# Nanobody variants against a helical surface of ACYPI005005

The surface this nanobody covers on the ACYPI005005 protein is built from helices and their adjoining loops. An acidic stretch runs beside a hydrophobic patch, with polar and basic side chains further along. Every structure and change in binding described here is predicted, not measured.

Target sequence: MCKMETETMTFTDMVHDRHKLKQPTKVLLTLSNVLLPKEKITSTPSMLDGLDFETEVDLRIVGCEWIQTAGILLKLPQVAMATGQVLFQRFYYTKSFVRHPMEITAMACTCLASKVEESPRRIRDVINVYHHIRQVLNQKIDYAIGT

Starting nanobody, 126 residues: AVQLQASGGGFVQPGGSLRLSCAASGFIFQYSTIGWFRQAPGKEREFVSAISWSDGSTYYADSVKGRFTISRDNSKNTVYLQMNSLRAEDTATYYCARARLSRTYGPQTEEQVRVWGQGTQVTVSS

The predicted pose of the binder on its target:
Amino acid sequence: MCKMETETMTFTDMVHDRHKLKQPTKVLLTLSNVLLPKEKITSTPSMLDGLDFETEVDLRIVGCEWIQTAGILLKLPQVAMATGQVLFQRFYYTKSFVRHPMEITAMACTCLASKVEESPRRIRDVINVYHHIRQVLNQKIDYAIGT
Amino acid sequence: AVQLQASGGGFVQPGGSLRLSCAASGFIFQYSTIGWFRQAPGKEREFVSAISWSDGSTYYADSVKGRFTISRDNSKNTVYLQMNSLRAEDTATYYCARARLSRTYGPQTEEQVRVWGQGTQVTVSS
Repeated sequence: MCKMETETMTFTDMVHDRHKLKQPTKVLLTLSNVLLPKEKITSTPSMLDGLDFETEVDLRIVGCEWIQTAGILLKLPQVAMATGQVLFQRFYYTKSFVRHPMEITAMACTCLASKVEESPRRIRDVINVYHHIRQVLNQKIDYAIGT
Repeated sequence: AVQLQASGGGFVQPGGSLRLSCAASGFIFQYSTIGWFRQAPGKEREFVSAISWSDGSTYYADSVKGRFTISRDNSKNTVYLQMNSLRAEDTATYYCARARLSRTYGPQTEEQVRVWGQGTQVTVSS
């Protein structure tokens, strides 16, 4: 069970909305040829909350890197890691990084993706892995010396 | 547009103190790693100090440890560098810098800097 009930409900809705989004694709393609790329670039919820574009790009990259690293440490299959990354990216097209901390969302996406792909992990193990990732990155082991 | 405004430089005698300020605009401070670099005449720009957005961890070059303290005030979007026990070797132009989030978790090279502020001069002399 994911740690955050509100986040769990939001992620469930996000998975459900994924199936809904496929149905109206033709209508959106007509509008997107003129409007959607600009709205997508200039009006994400994070940017509306004042986050600059470059920082949002960095957060999306870091979040996906954390989900991949966590999945490797949890020994999740590649499909679960990919599902977690998709859930993370989709969440932040509808929610703001300012209002929803990136690390908490990444943990929830890892937990949910593990259940969706029938390779469940306990929420405690997910939390512990993310805590470890933060400690390692703060010590800069990946950039370092072991090269 | 993202901008970094450094201030607080000046002239000081050896053993003196200065506090530099780096005011940031155009981005949300809670997701920033802000650091200080310095460049003495004829030398390459070198890392001085940084503070992490994630947990407020601080990083210092060996040459300034124990003498300099970096801090932040999120309500003012400002990072401070308190420089104590200043030496002639600390004379330089000081630049605040914002680093990339994905690769920067502390003291980094110039390659990791995304945004440079304008410099502020610090001169330590008798």

Numbering is sequential along each chain and follows no antibody scheme. At the start, the binder's CDR1 loop meets target Leu51, Leu59 and Phe97, CDR2 reaches Met102 and Asn138, and CDR3 faces the acidic stretch. Each trial modifies the current lead, the best design so far.

## Trial 1: Leucine in place of Ile28

Leucine in place of Ile28 in CDR1 is predicted to make the nanobody a looser binder than the starting design. The isoleucine rests against target Leu51, whereas the variant cannot be placed reliably. The two side chains are the same size, so the fit may depend on isoleucine's branch near the backbone. Ile28 stays.

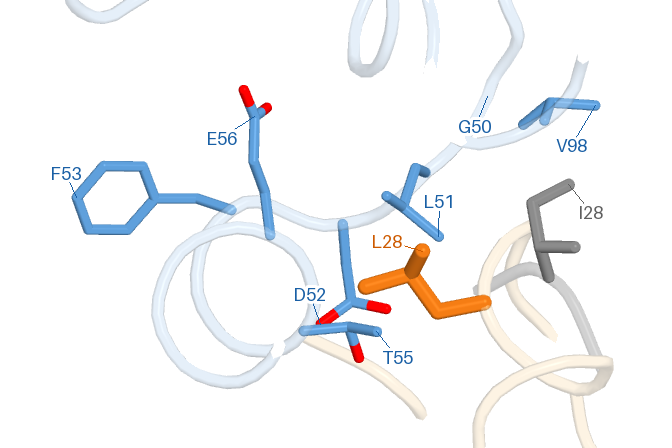
Leucine (orange) in place of Ile28 (gray), laid onto the earlier pose, with target residues including Leu51 and Val98 in blue. Dashes in these pictures mark polar contacts in a single prediction; only those that persist from model to model count as bonds in the text.

## Trial 2: Aspartate in place of Gly106

The variant with aspartate in place of Gly106 is predicted to bind worse than the current lead. This CDR3 glycine has no persistent target contact and the variant has no dependable pose, so contacts do not explain the loss. The loop may need glycine's backbone freedom, or tolerate a negative charge poorly. The change is dropped.

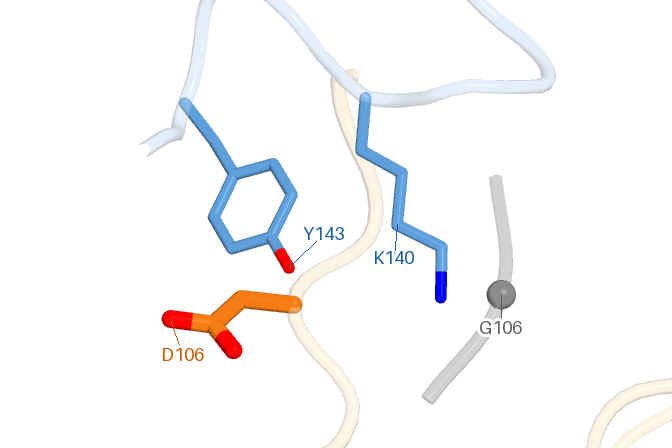
Aspartate in place of Gly106, laid onto the earlier pose, with target Lys140 and Tyr143.

## Trial 3: Asparagine in place of Gln30, methionine in place of Pro107

For asparagine in place of Gln30 with methionine in place of Pro107, the computed verdict is unfavorable. Gln30 in CDR1 only grazes target Phe97 and Val98, and Pro107 in CDR3 makes no lasting contact. The variant's placement is uncertain, and the effect of a shorter amide cannot be separated from that of losing proline's rigidity. Neither change is kept.

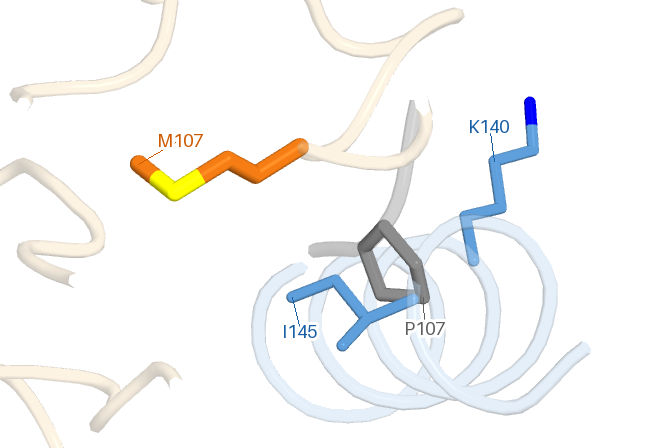
Methionine in place of Pro107, with target Lys140 and Ile145.

## Trial 4: Phenylalanine in place of Trp53

Phenylalanine in place of Trp53 registers as a predicted loss of affinity. The CDR2 tryptophan lies against target Met102, and with the smaller ring no convincing pose emerges. Methionine sits well on aromatic faces, and the broad indole plausibly covers it better. Trp53 remains.

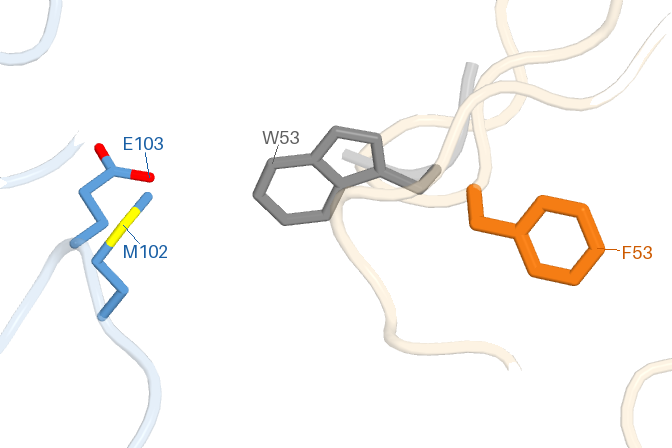
Phenylalanine in place of Trp53, with target Met102 and Glu103.

## Trial 5: Glutamine in place of Ser52, isoleucine in place of Ser102

The sequence with glutamine in place of Ser52 and isoleucine in place of Ser102 is predicted to bind more tightly. Position 52 in CDR2 holds no steady contact before or after. In CDR3, Ser102 merely brushes target Val62, while isoleucine settles against Asp58 and Ile61. The pose shifts, bringing binder Ile28 onto target Val98, binder Trp53 onto target Leu59, and binder Leu101 onto target Thr55.

Burying more nonpolar surface against the helix is an attractive explanation, though neither change is tested alone. Both enter the current lead.

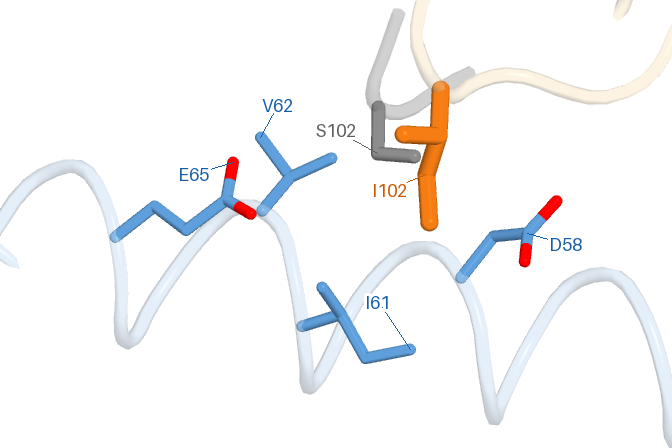
Isoleucine in place of Ser102, with target Asp58, Ile61, Val62 and Glu65.

## Trial 6: Methionine in place of Ile28

What methionine in place of Ile28 produces is much weaker predicted binding. Ile28 now nestles among target Gly50, Leu51 and Val98, and the variant finds no well-defined seat. Taken with the leucine result, this suggests that the patch needs a compact, beta-branched shape as well as hydrophobicity. The current lead stands.

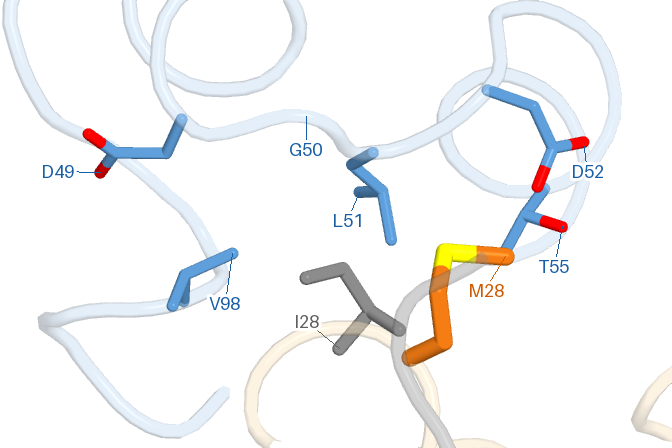
Methionine in place of Ile28, with target Gly50, Leu51 and Val98.

## Trial 7: Asparagine in place of Leu101, tyrosine in place of Ile102

Asparagine in place of Leu101 with tyrosine in place of Ile102 is expected to make a far looser binder. In the current lead, Leu101 lies across target Thr55, Asp58 and Leu59, with a backbone hydrogen bond to Asp58, while Ile102 meets Asp58 and Ile61. The variant cannot be positioned with confidence. One CDR3 side chain becomes polar as its neighbor grows bulky, and either or both could be responsible. The pair is set aside.

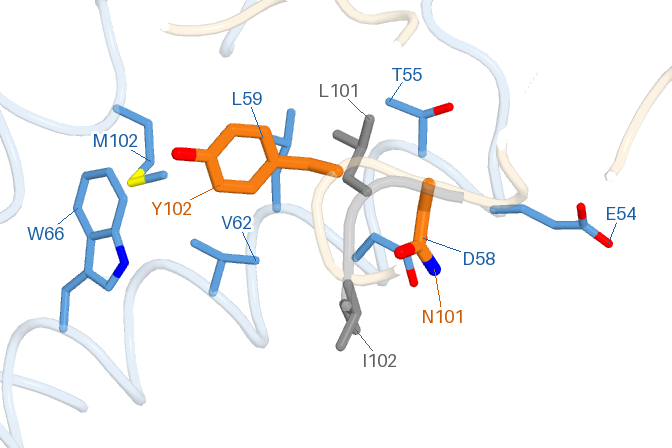
Asparagine in place of Leu101 and tyrosine in place of Ile102, laid onto the earlier pose, with target Thr55, Asp58, Leu59 and Val62.

## Trial 8: Threonine in place of Tyr105

With threonine in place of Tyr105, the nanobody is predicted to bind far worse. This CDR3 tyrosine leans on target Leu137 and Asn138, and the variant has no trustworthy pose. Threonine keeps a hydroxyl but presumably lacks the ring's reach and flat surface. Tyr105 is retained.

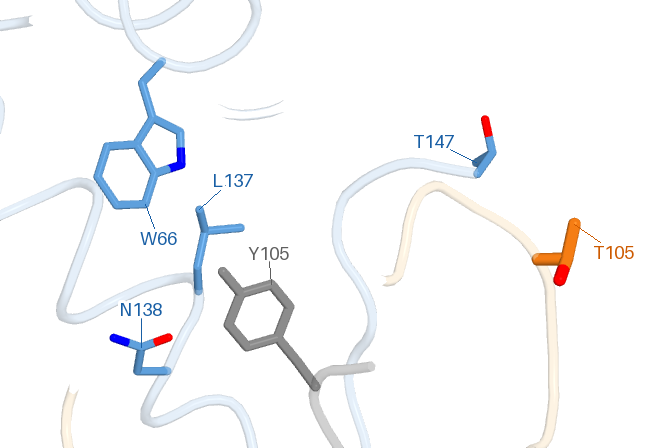
Threonine in place of Tyr105, laid onto the earlier pose, with target Trp66, Leu137 and Asn138.

## Trial 9: Histidine in place of Arg114

On histidine in place of Arg114, the predicted verdict is strongly unfavorable. This CDR3 arginine runs alongside target Glu54 and forms a salt bridge with it, whereas the variant's position is unresolved. Histidine is shorter and mostly uncharged at neutral pH, which probably makes it a poor partner for the acidic stretch. Arg114 stays.

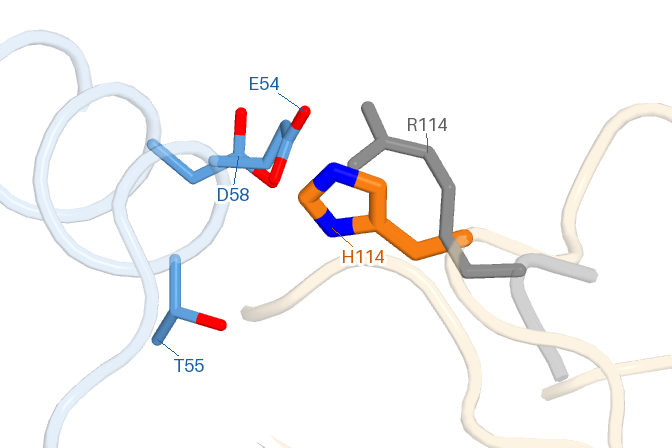
Histidine in place of Arg114, with target Glu54, Thr55 and Asp58.

## Trial 10: Glycine in place of Arg98

Glycine in place of Arg98 signals a large loss of computed affinity. Arg98, at the base of CDR3, forms a salt bridge with target Asp52 and a hydrogen bond with Thr55. Glycine has no side chain for either and may also slacken the loop, although there is no reliable pose to inspect. The change is discarded.

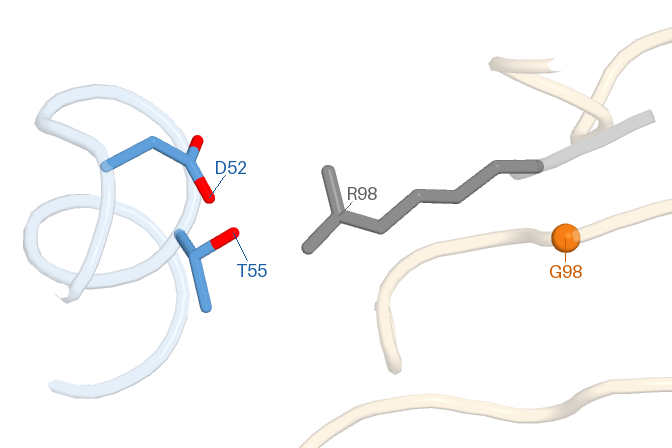
Glycine in place of Arg98, with target Asp52 and Thr55.

## Trial 11: Glycine in place of Ser54

The sequence carrying glycine in place of Ser54 is expected to bind more tightly. The CDR2 serine only skims target Asn138, and glycine makes no stable contact. Elsewhere, binder Pro107 gains contact with target Ile145, while binder Leu101 and Tyr105 lose their packing with target Thr55 and Asn138, respectively.

These exchanges do not clearly explain the gain. Glycine may let the turn beside Trp53 adopt a more comfortable conformation. This variant becomes the current lead.

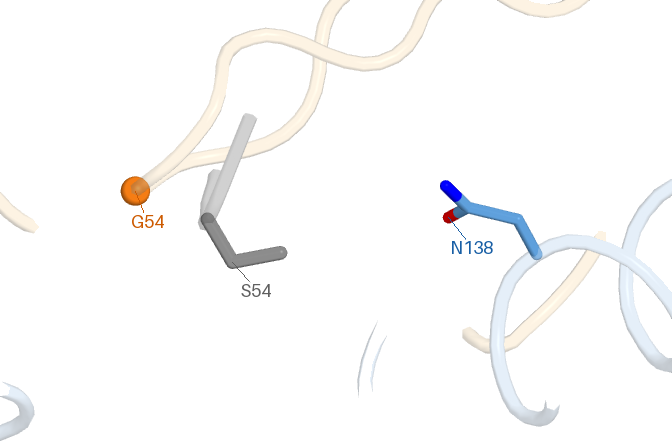
Glycine in place of Ser54, with target Asn138.

## Trial 12: Tyrosine in place of Trp53

Tyrosine in place of Trp53 produces weaker modelled binding. The tryptophan here spans target Leu59, Val62 and Met102, whereas tyrosine scarcely reaches the latter two. Binder Arg114 gains a salt bridge to target Asp58, but binder Asp55 no longer rests against target Arg134. As with phenylalanine, a single ring seems too small for this hydrophobic surface, and Trp53 is kept.

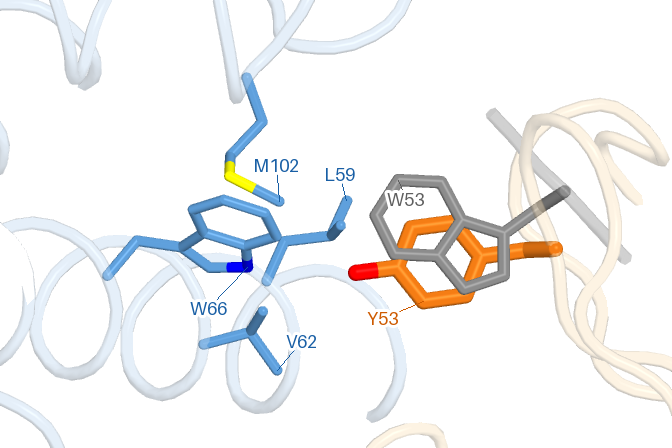
Tyrosine in place of Trp53, with target Leu59, Val62, Trp66 and Met102.

## Trial 13: Asparagine in place of Leu101

Asparagine in place of Leu101, this time alone, is predicted to make a tighter binder than the current lead. Leucine sits against target Asp58 and Leu59, while asparagine makes only glancing contact with Asp58, and the pose shifts. Binder Tyr59 gains a hydrogen bond to target Asn138, Ile102 reaches target Leu59, and Arg103 forms a salt bridge with target Asp58. In exchange, binder Trp53 leaves target Val62, Arg98 loses its hydrogen bond to target Thr55, and Arg100 its salt bridge to target Asp58.

The benefit appears to come from reseating the surrounding residues. It also points suspicion in trial 7 toward the tyrosine, though the background there differs at binder position 54. Asn101 is carried forward.

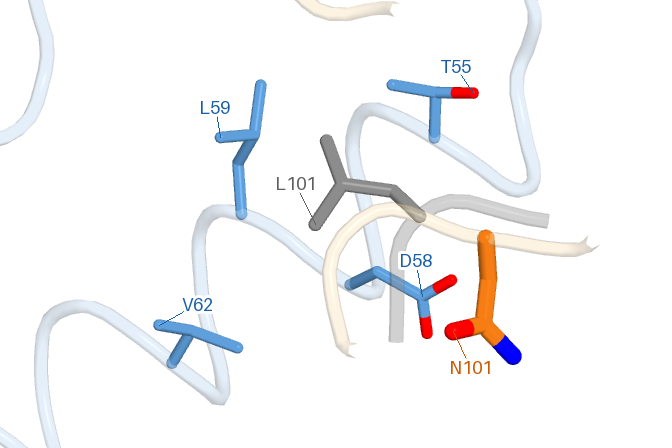
Asparagine in place of Leu101, with target Thr55, Asp58, Leu59 and Val62.

## Trial 14: Tryptophan in place of Gln30, arginine in place of Ser57

The variant with tryptophan in place of Gln30 and arginine in place of Ser57 is expected to bind much worse. Gln30 lightly touches target Phe97, Val98 and Pro101, and Ser57 in CDR2 hydrogen-bonds to target Asn138. No clear pose emerges for the variant. Both replacements are bulkier and could crowd the interface, but their effects cannot be told apart. Neither is adopted.

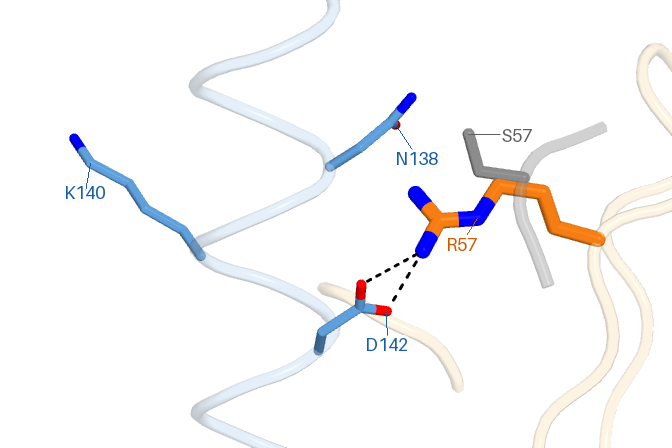
Arginine in place of Ser57, with target Asn138, Lys140 and Asp142.

## Trial 15: Valine in place of Gln30

For valine in place of Gln30, the computed verdict is strongly unfavorable. Valine gives up glutamine's faint contact with target Phe97, Val98 and Pro101, and binder Tyr105 comes away from target Leu137. That is little to account for so large a drop, so the long, polar glutamine may also help shape CDR1. The current lead is unchanged.

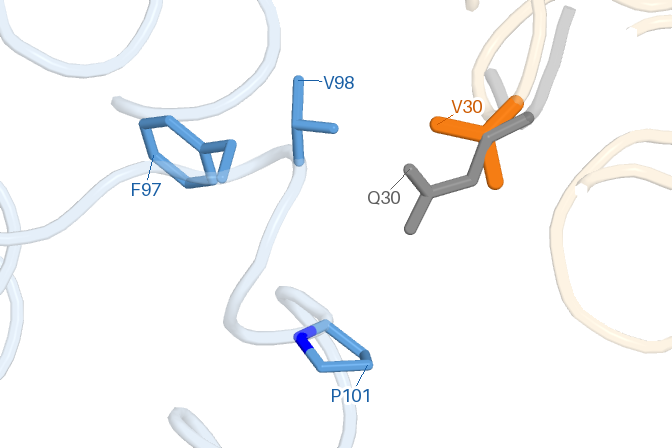
Valine in place of Gln30, with target Phe97, Val98 and Pro101.

## Trial 16: Phenylalanine in place of both Tyr31 and Tyr59

Phenylalanine in place of both Tyr31 and Tyr59 shows up as a predicted loss of affinity. Tyr31 in CDR1 lies against target Leu59 and Phe97 and hydrogen-bonds to the backbone of Phe97 and Met102. Phenylalanine loses those bonds while adding contact with target Leu51 and Val98. In CDR2, Phe59 still touches target Asn138 and extends to Ile141, Asp142 and Ile145, but lacks the tyrosine's hydrogen bond to Asn138.

Binder Arg103 gains packing against target Asp58, but Ile28 leaves target Val98, Ile102 leaves target Val62, and Asp55 loses its hydrogen bond to target Asn138. The wider ring contacts apparently do not repay these losses, though the cost cannot be assigned to either hydroxyl. Both tyrosines stay.

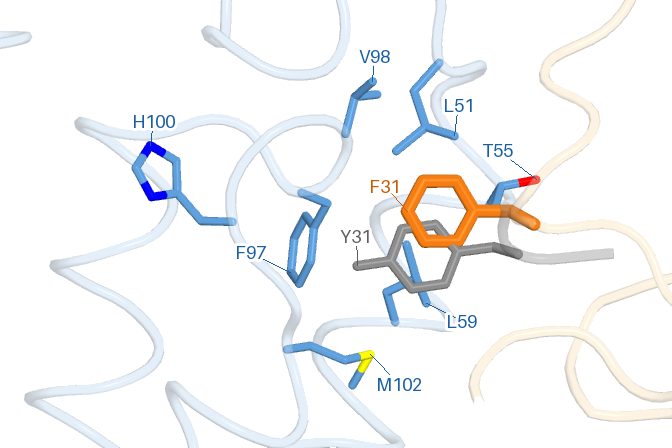
Phenylalanine in place of Tyr31, with target Leu51, Leu59, Phe97, Val98 and Met102.

## Trial 17: Asparagine in place of Gln30

The sequence with asparagine in place of Gln30 as its only change is predicted to bind far more loosely. The amide survives, one methylene shorter, but the light contact with target Phe97, Val98 and Pro101 fades. Length therefore seems to matter, although the contacts do not explain the size of the effect. Gln30 remains.

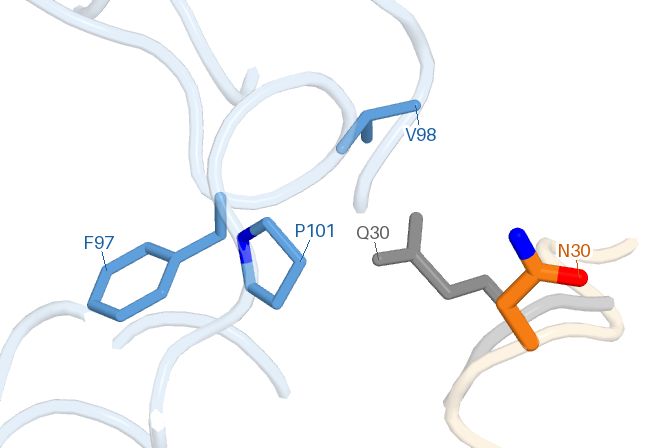
Asparagine in place of Gln30, with target Phe97, Val98 and Pro101.

## The changes carried forward

The best design overall is that of trial 13, which is predicted to bind far better than the start. It has glutamine in place of Ser52, glycine in place of Ser54, asparagine in place of Leu101 and isoleucine in place of Ser102.

Final sequence: AVQLQASGGGFVQPGGSLRLSCAASGFIFQYSTIGWFRQAPGKEREFVSAIQWGDGSTYYADSVKGRFTISRDNSKNTVYLQMNSLRAEDTATYYCARARNIRTYGPQTEEQVRVWGQGTQVTVSS

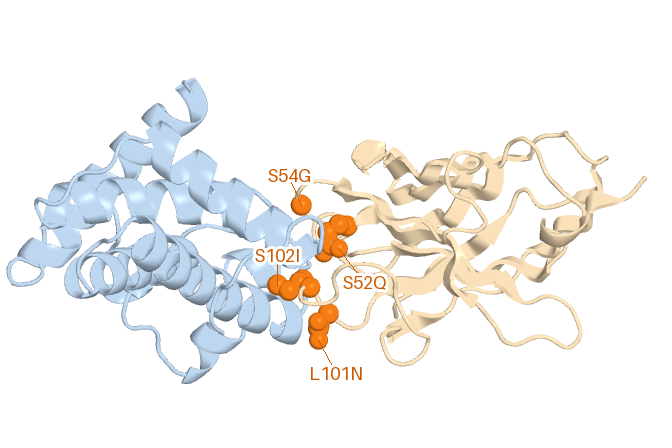
The whole final complex, with the target pale blue, the binder pale orange and the side chains that differ from the start as orange spheres.

## What this target wants from a binder

Over the hydrophobic surfaces, the predictions favor particular shapes: beta-branched Ile28 against target Gly50, Leu51 and Val98, broad Trp53 on target Met102, and aromatic Tyr105 on target Leu137. Binder Ile102, favored in combination with Gln52, covers target Asp58, Leu59 and Val62.

Along the acidic stretch they favor arginines, with binder Arg98 and Arg114 ending up paired with target Asp52, and Arg103 with target Asp58. Polar groups complete the modelled interface. Binder Tyr31 hydrogen-bonds to the target backbone, binder Asp55, Ser57 and Tyr59 converge on target Asn138, and Asp55 also pairs with target Arg134.

Positions with little direct contact matter too, and the predictions prefer glycine at binder positions 54 and 106, glutamine at 30 and asparagine at 101. They disfavor shrinking Trp53 or Tyr105, replacing Arg98 or Arg114 with shorter, uncharged residues, and removing the Tyr31 and Tyr59 hydroxyls together. At Ile28 and Gln30, even close chemical relatives are predicted to weaken binding.